# Fitting a minibinder to a Thermoprotei exonuclease

This site on a Thermoprotei exonuclease posed a mixed chemical problem. The exposed edge of a β-strand offered backbone groups for hydrogen bonding, while the surrounding helices and loops mingled greasy side chains with polar and charged ones. A binder had to cover the former without stranding the latter away from water.

Target sequence: MLAVLVHNISSAQRLIEIAKFIFNYTSQSKVQTLILSRTTGSAAQSGIPEISKLAYRHNRSVLIVNEIEEAIELVKPDKVFIAATSIKPSIKVDEIVSFIKKHRVLLVFPGSEEAFSKHDLTLGLPFSIEGINEKIGVVPYISIILHEIVKQLN

Starting minibinder, 64 residues: SREELEKEIQELAEKLAPLVKGAKTGDYLQAAIPPGAMDDFDDEQLKKIIKLLKKSIKKLEKQQ

In silico complex, binder last:
Amino acid sequence: MLAVLVHNISSAQRLIEIAKFIFNYTSQSKVQTLILSRTTGSAAQSGIPEISKLAYRHNRSVLIVNEIEEAIELVKPDKVFIAATSIKPSIKVDEIVSFIKKHRVLLVFPGSEEAFSKHDLTLGLPFSIEGINEKIGVVPYISIILHEIVKQLN
Amino acid sequence: SREELEKEIQELAEKLAPLVKGAKTGDYLQAAIPPGAMDDFDDEQLKKIIKLLKKSIKKLEKQQ
């Protein structure tokens, strides 16, 4: 089981692009559940209604929670992996892929450049892909990481 | 029954949607979970989602 969380996103356009990518790219049930935490701005006002329509169209689940902890409590993942380049990664993508095949995994992505508090970063194991971070844009950042994971699951 | 849990979540999500209008975020559980799209959740997880949706609705109705 693989669920994806996007934390602290404020742009409706970026949120819709992420949801379209996840729901279309993983149409063979790789990511059934998309979770949003600390959603603000146009993402909250117009983005959430639009991705809710996409969820029904693609037969997928969307949850909107306040904090990452609430998502962990509801989803009960065996492991939480956090896409963060601000701290030393403690796990490689190849290892995450192996874990997903046998266990319940929550992948946590930043929805903005400085999305995570210090507390947020304690909630899971940090990982990254060498040479990229959220500064290339959160949409391409999430898309590249998910592509690497989903490609290896096949 | 699982079908009853899924139906209740749908009904609560529909009731909650107009109550959360505005720029506020994060204080309320929201959900868009179509029938048959809940494979990631067991019955106890769905019951917890229902409890939290009911709590969110009650909280927002008091603010009205």

None of these binders was made or tested; all structures and outcomes are computed predictions. Each variant was built on the current lead and compared with it, beginning with the starting design.

In that design, binder Q30 and A32 formed a short strand paired with target I64 and V62. Binder I33, P34 and A37 followed the target surface around Y56 and N59 to L63, and the binder's third helix lay against target L74 to K76.

1. D40N+Q45I ranked lower than the starting design. In the binder's second helix, D40 had hydrogen-bonded to target T33 and R104 and rested against M1 and Q32; asparagine kept only Q32. In the third helix, isoleucine still touched target L74 and K76 but could not replace glutamine's hydrogen bonds to the L74 and V75 backbone. Either polar loss could have been responsible.

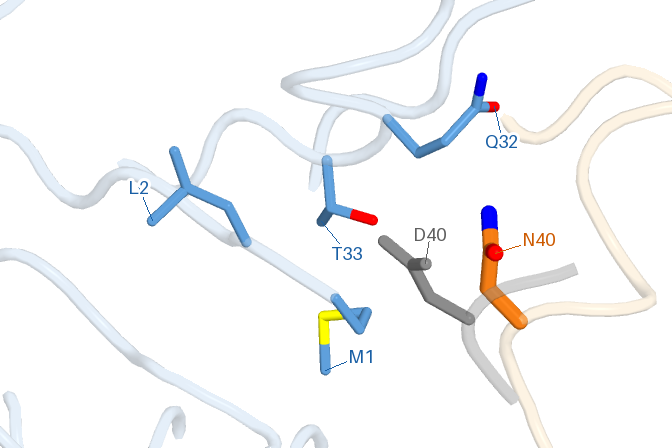
D40N near target M1, L2, Q32 and T33, with the old side chain in gray, the new one in orange and target residues in blue. Each close-up shows one of several predicted models, with close polar atoms joined by dashes; the discussion ignores those that don't recur across predictions.

2. I33F+D42S scored above the starting design and became the current lead. Just past the binder strand, phenylalanine retained isoleucine's contacts with target S61 and L63 and added V62. Loop position 42 made no lasting contact in either form. Elsewhere, binder L29 reached target L63, and binder F41 moved from L63 to V75. Broader packing may have helped, though neither change was tried alone.

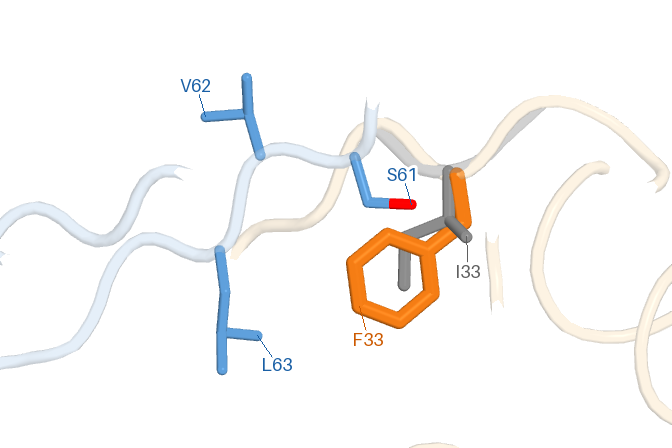
I33F beside target S61, V62 and L63.

3. L29W+Q30E+A37Y was predicted to destabilize the complex greatly. Binder L29 had lain against target L63 and V65, Q30 had paired with I64, and A37 had nestled by N59 and R60. The variant could not be placed reliably, so crowding by the large rings or a poorly accommodated charge remained only possibilities.

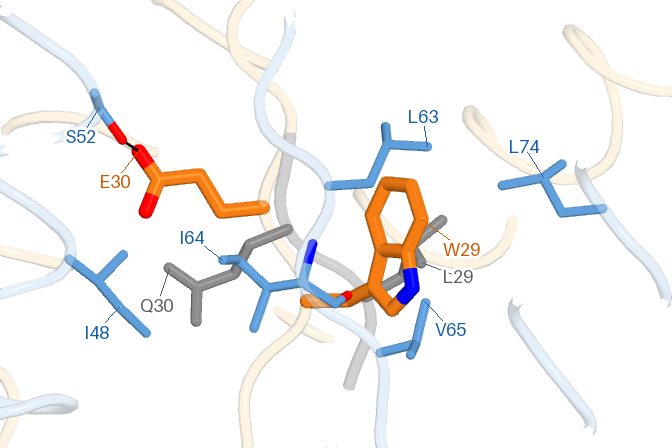
L29W and Q30E with target I48, S52, L63, I64, V65 and L74.

4. A13Q+A23L ranked far higher and was carried forward. Neither alanine had made a steady contact. Now Q13, in the binder's first helix, hydrogen-bonded to target Y56, and the backbone of loop residue L23 bonded to that of target Q45. Binder K24 and G26 also gained backbone bonds to target G41 and T39. The new polar side chain, the better-seated loop or both could explain the gain.

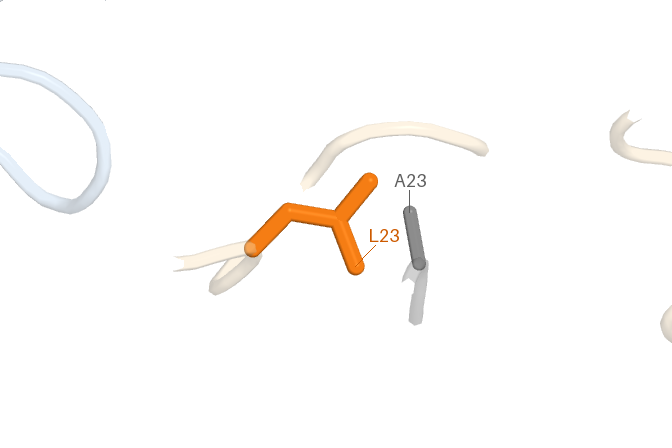
A23L, with the old binder laid onto the new pose and no target residue close enough to draw.

5. Q30S+P34Q scored below the current lead. The binder slipped along the target strand: position 30 paired with target N66 instead of I64, and position 34 left target Y56, N59 and R60 to pair with V62. Binder residues 23, 24 and 26 lost their backbone pairing. Unlike proline, glutamine has a backbone NH to donate, which may have encouraged this alternative alignment.

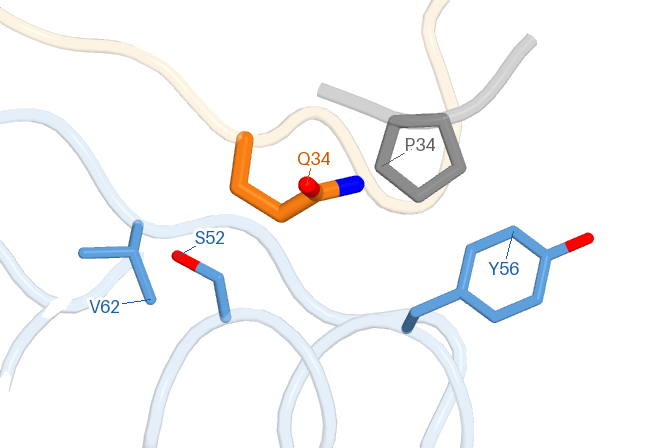
P34Q near target S52, Y56 and V62, with the old binder laid onto the new pose.

6. With Q13F+F41K, the design ranked far lower. Phenylalanine could not supply Q13's hydrogen bond to target Y56, and lysine put a charge where the binder's loop residue F41 had covered target T33 and V75. Both were plausible costs, but no dependable binding geometry emerged to distinguish them.

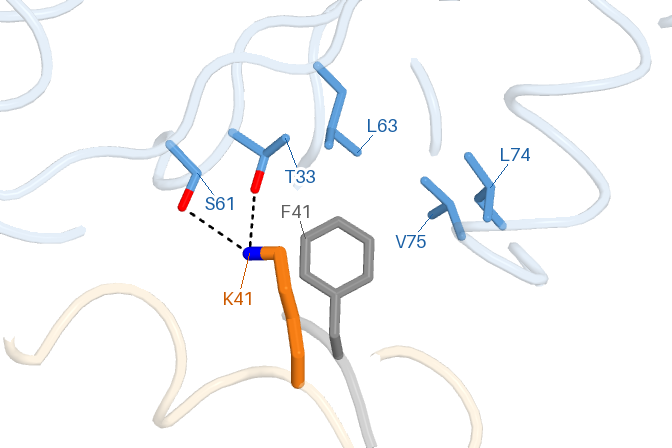
F41K with target T33, S61, L63, L74 and V75.

7. Q13L+P34F was predicted to destabilize the complex severely. Leucine gave up the bond to target Y56, while F34 settled against target S52, V62 and I64 and paired with the V62 backbone. Binder A32 shifted to target I64, and the loop at binder residues 23 to 26 lost its backbone bonds. The resemblance to variant 5 suggested that proline helped keep the strands aligned.

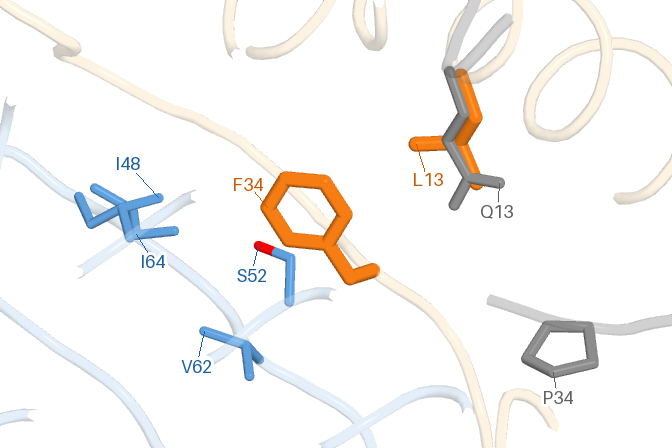
P34F and Q13L with target I48, S52, V62 and I64, the old binder overlaid on the new pose.

8. F41Y+K48E scored far below the current lead. Tyrosine hydrogen-bonded to target T33 but lost phenylalanine's packing there and at V75. In the third helix, glutamate still touched target L74 but forfeited lysine's salt bridge to E73. The new hydrogen bond apparently did not make up for the lost packing and reversed charge.

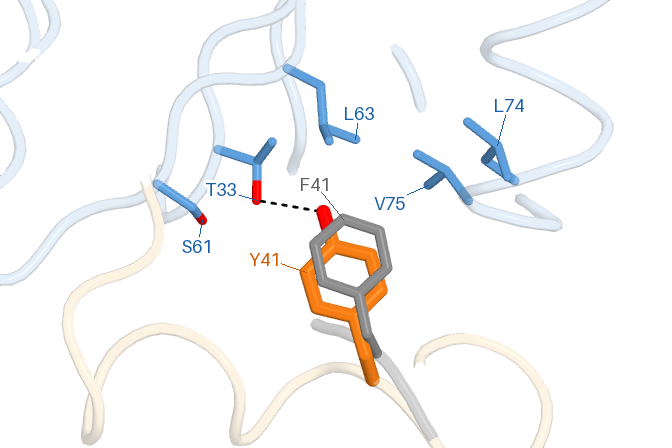
F41Y among target T33, S61, L63, L74 and V75.

9. T25Q+Q30N+Q45F ranked far lower. Binder T25 had only grazed target T39 and A44, whereas Q30 had lain along target I64 and binder Q45 had bonded to the backbone of target L74 and V75. A phenylalanine side chain cannot make those bonds, but the variant's placement was too uncertain to assign blame.

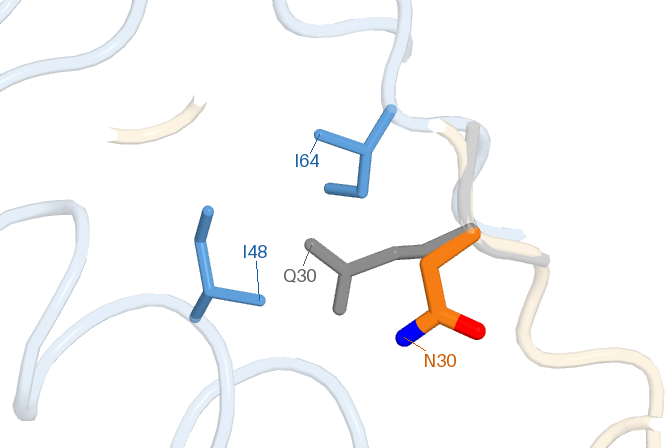
Q30N beside target I48 and I64.

10. For F33Y+A37M, the prediction was a greatly destabilized complex. Tyrosine added a hydroxyl to a ring that had covered target S61 to L63. Methionine lengthened a second-helix residue that had sat close to target N59 and R60, its backbone bonded to Q32 and S61. Space may have been short, though no trustworthy pose was available to show it.

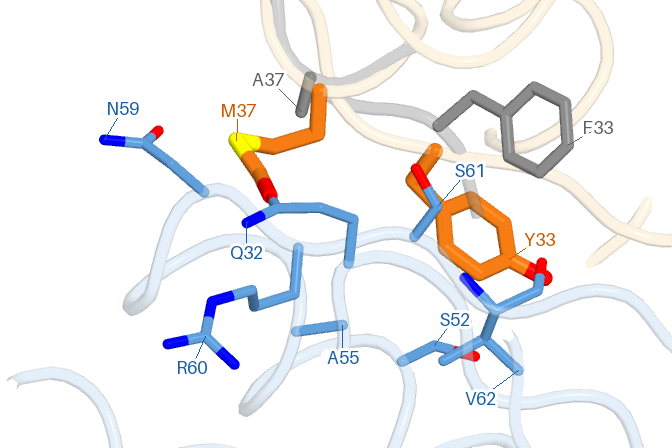
F33Y and A37M with target residues including Q32, N59, R60, S61 and V62.

11. A31K+A37Q scored far below the current lead. Strand residue A31 had just brushed target V62 and L63, greasy neighbors for a lysine, and A37 had fitted against target N59 and R60. The new contacts could not be modelled with confidence. Another setback with a larger residue 37 hinted at a tight space, although other changes had always accompanied it.

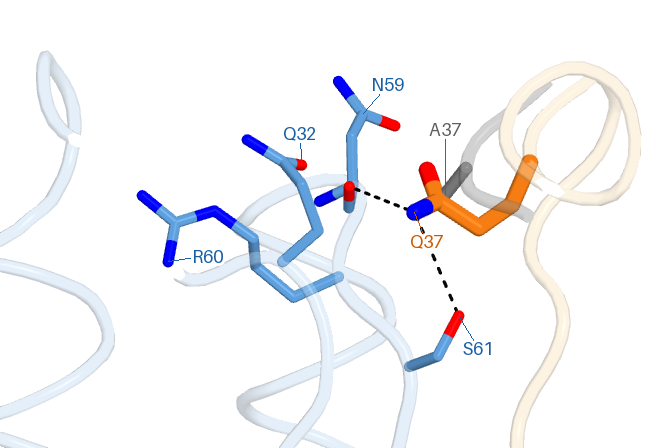
A37Q near target Q32, N59, R60 and S61.

12. A31L+P34S ranked far lower. Leucine reached target L63, and serine stayed by target Y56 and hydrogen-bonded to N59, though it lost R60. Meanwhile, binder A32 lost contact with target Y56, F33 with V62, and A37 with Q32. Even without a strand slip, the changes seemed to loosen the surrounding fit.

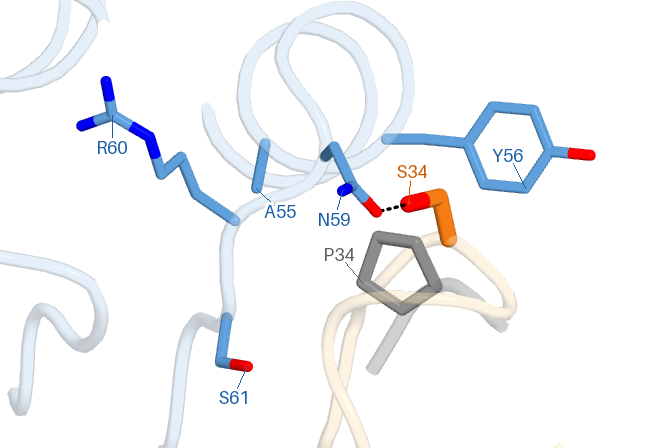
P34S with target A55, Y56, N59, R60 and S61.

13. Q10L+L29F+F33I was predicted to stabilize the complex and became the current lead. Just before the binder strand, F29 lay against target V65 and L74, where leucine had touched L63. Position 33 returned to isoleucine and kept only target L63, while first-helix position 10 went from no steady contact to skimming target Y56. The ring's reach across a hydrophobic patch was a plausible but unisolated benefit, and it came as binder A37 lost its backbone hydrogen bonds.

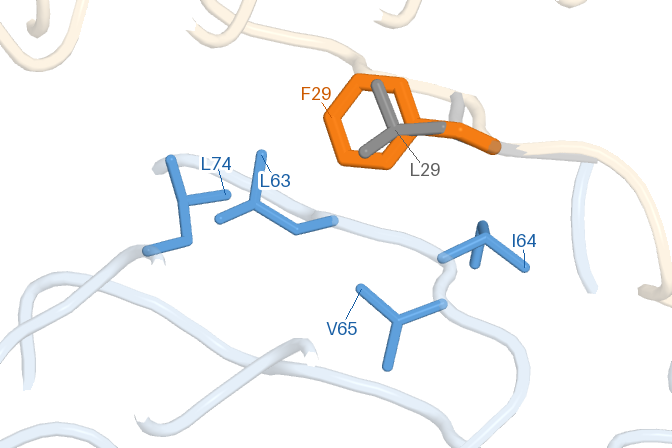
L29F beside target L63, I64, V65 and L74.

14. L23K+G26A ranked about level with the current lead and was not kept. Both loop positions preserved their backbone bonds, to target Q45 and T39 respectively. Alanine added packing against T39, and binder G22 and D27 gained hydrogen bonds, without evident benefit. A loop that gripped through its backbone could plausibly tolerate these side chains.

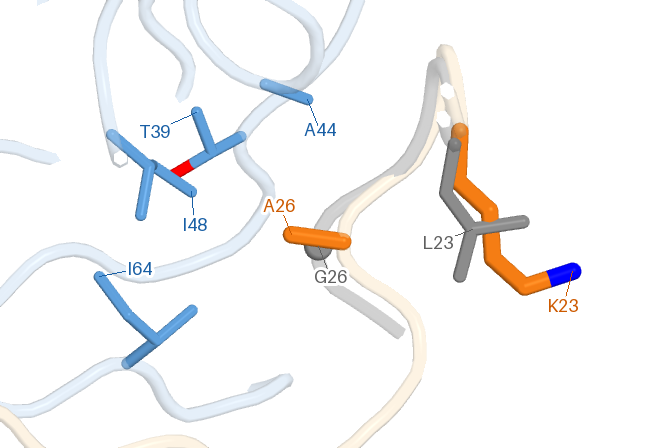
G26A and L23K with target T39, A44, I48 and I64.

15. L10F+A31F scored far below the current lead. Position 10 lost its glancing contact with target Y56, while F31 pressed against target L63 and L74, where alanine had scarcely met V62 and L63. Binder Q45 lost its bond to target V75. The bulky ring may have disturbed the third helix, but the contacts did not fully explain so large a drop.

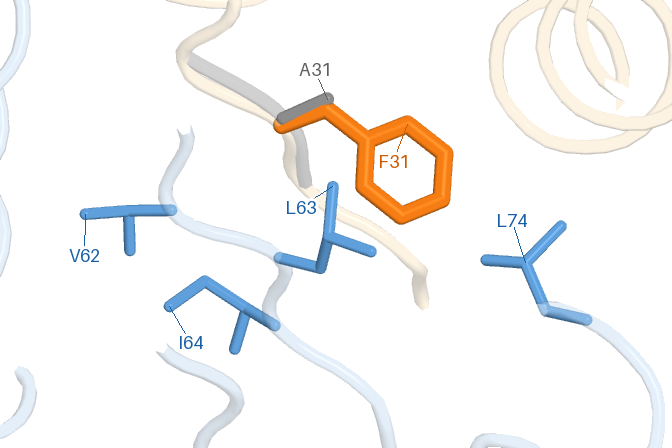
A31F near target V62, L63, I64 and L74.

16. L23N+I33E+P34L was predicted to destabilize the complex sharply. N23 lost the backbone bond to target Q45. Position 33, now charged, left hydrophobic target L63 for A55 and Y56, while L34 abandoned proline's site and merely brushed target S61 and L63. Binder Q13 and A32 both lost target Y56, suggesting that the disruption spread beyond the changed residues.

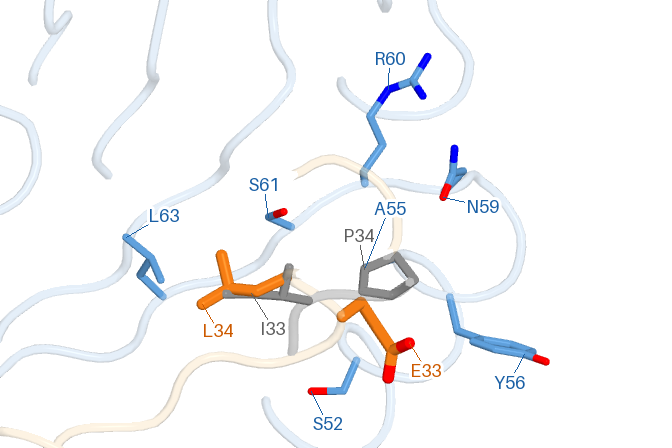
I33E and P34L with target residues including A55, Y56, N59, R60, S61 and L63.

17. Y28I+F41Q ranked lower. Loop position 28 made only marginal contact near target I64 in either form, but Q41 lost phenylalanine's packing against target S61 and found no steady partner. Binder L23 also lost its bond to target Q45. The result fitted a preference for a nonpolar ring at 41 without proving it.

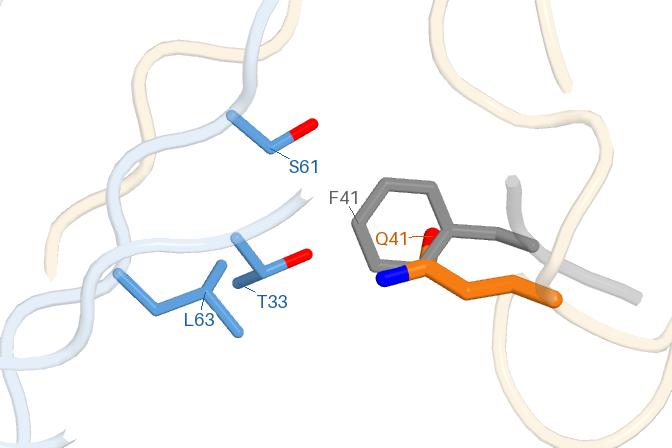
F41Q beside target T33, S61 and L63.

18. K24S+Q30Y scored about the same as the current lead, which stayed in place. In the loop, serine kept the backbone bond to target G41 but lost lysine's contact with target Q45. On the strand, tyrosine preserved the pairing with target I64, added packing against I48 and hydrogen-bonded to S52. Gains and losses may have cancelled, or the conserved backbone bonds may have mattered most.

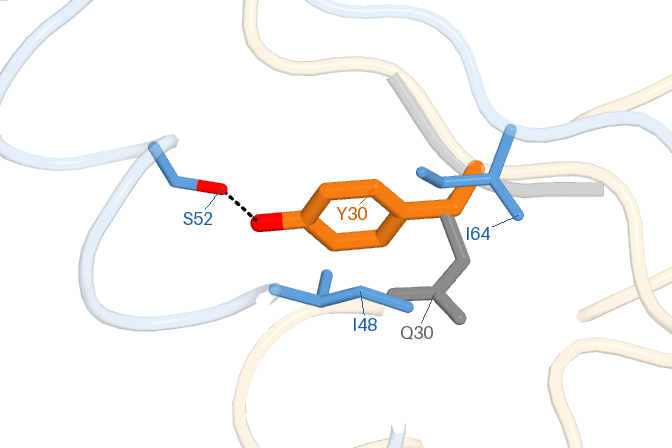
Q30Y with target I48, S52 and I64.

The best design overall was variant 13, which ranked far higher than the start and had a confidently predicted interface. It carried Q10L+A13Q+A23L+L29F+D42S, position 33 having returned to isoleucine.

Final sequence: SREELEKEILELQEKLAPLVKGLKTGDYFQAAIPPGAMDDFSDEQLKKIIKLLKKSIKKLEKQQ

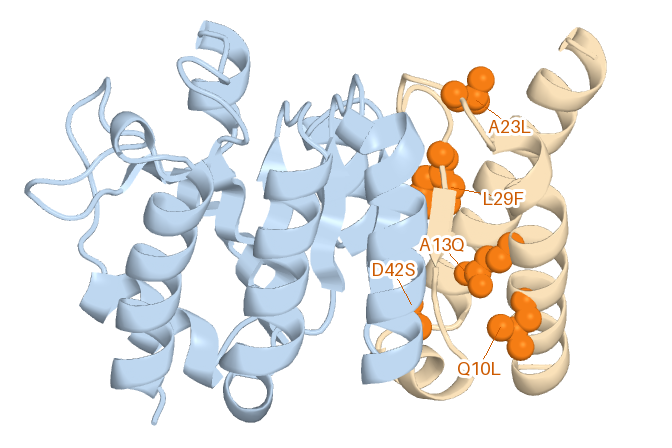
The final complex, with the target in pale blue, the binder in pale orange and the side chains that differ from the start as orange spheres.

Taken together, the predictions favored a binder held by backbone hydrogen bonds: positions 30 and 32 paired with target I64 and V62, and positions 23, 24 and 26 with target Q45, G41 and T39. Several of these side chains could vary when the pairing survived. Nonpolar residues filled in around them, with binder F29 on target V65 and L74, isoleucine or phenylalanine at 33 on target L63, P34 against target Y56, N59 and R60, and F41 by target S61. The favored polar partners were binder Q13 for target Y56, binder Q45 for the backbone of target L74 and V75, and binder K48 for target E73.

Because every variant combined changes, the cautions apply as patterns. The predictions favored keeping binder D40 and the small alanines at 31 and 37, and avoiding a replacement for P34, a charge at 33, a polar group at 41, a greasy residue at 45 or an acid at 48. Added contacts counted for little when they came at the expense of the strand alignment and the packing around it.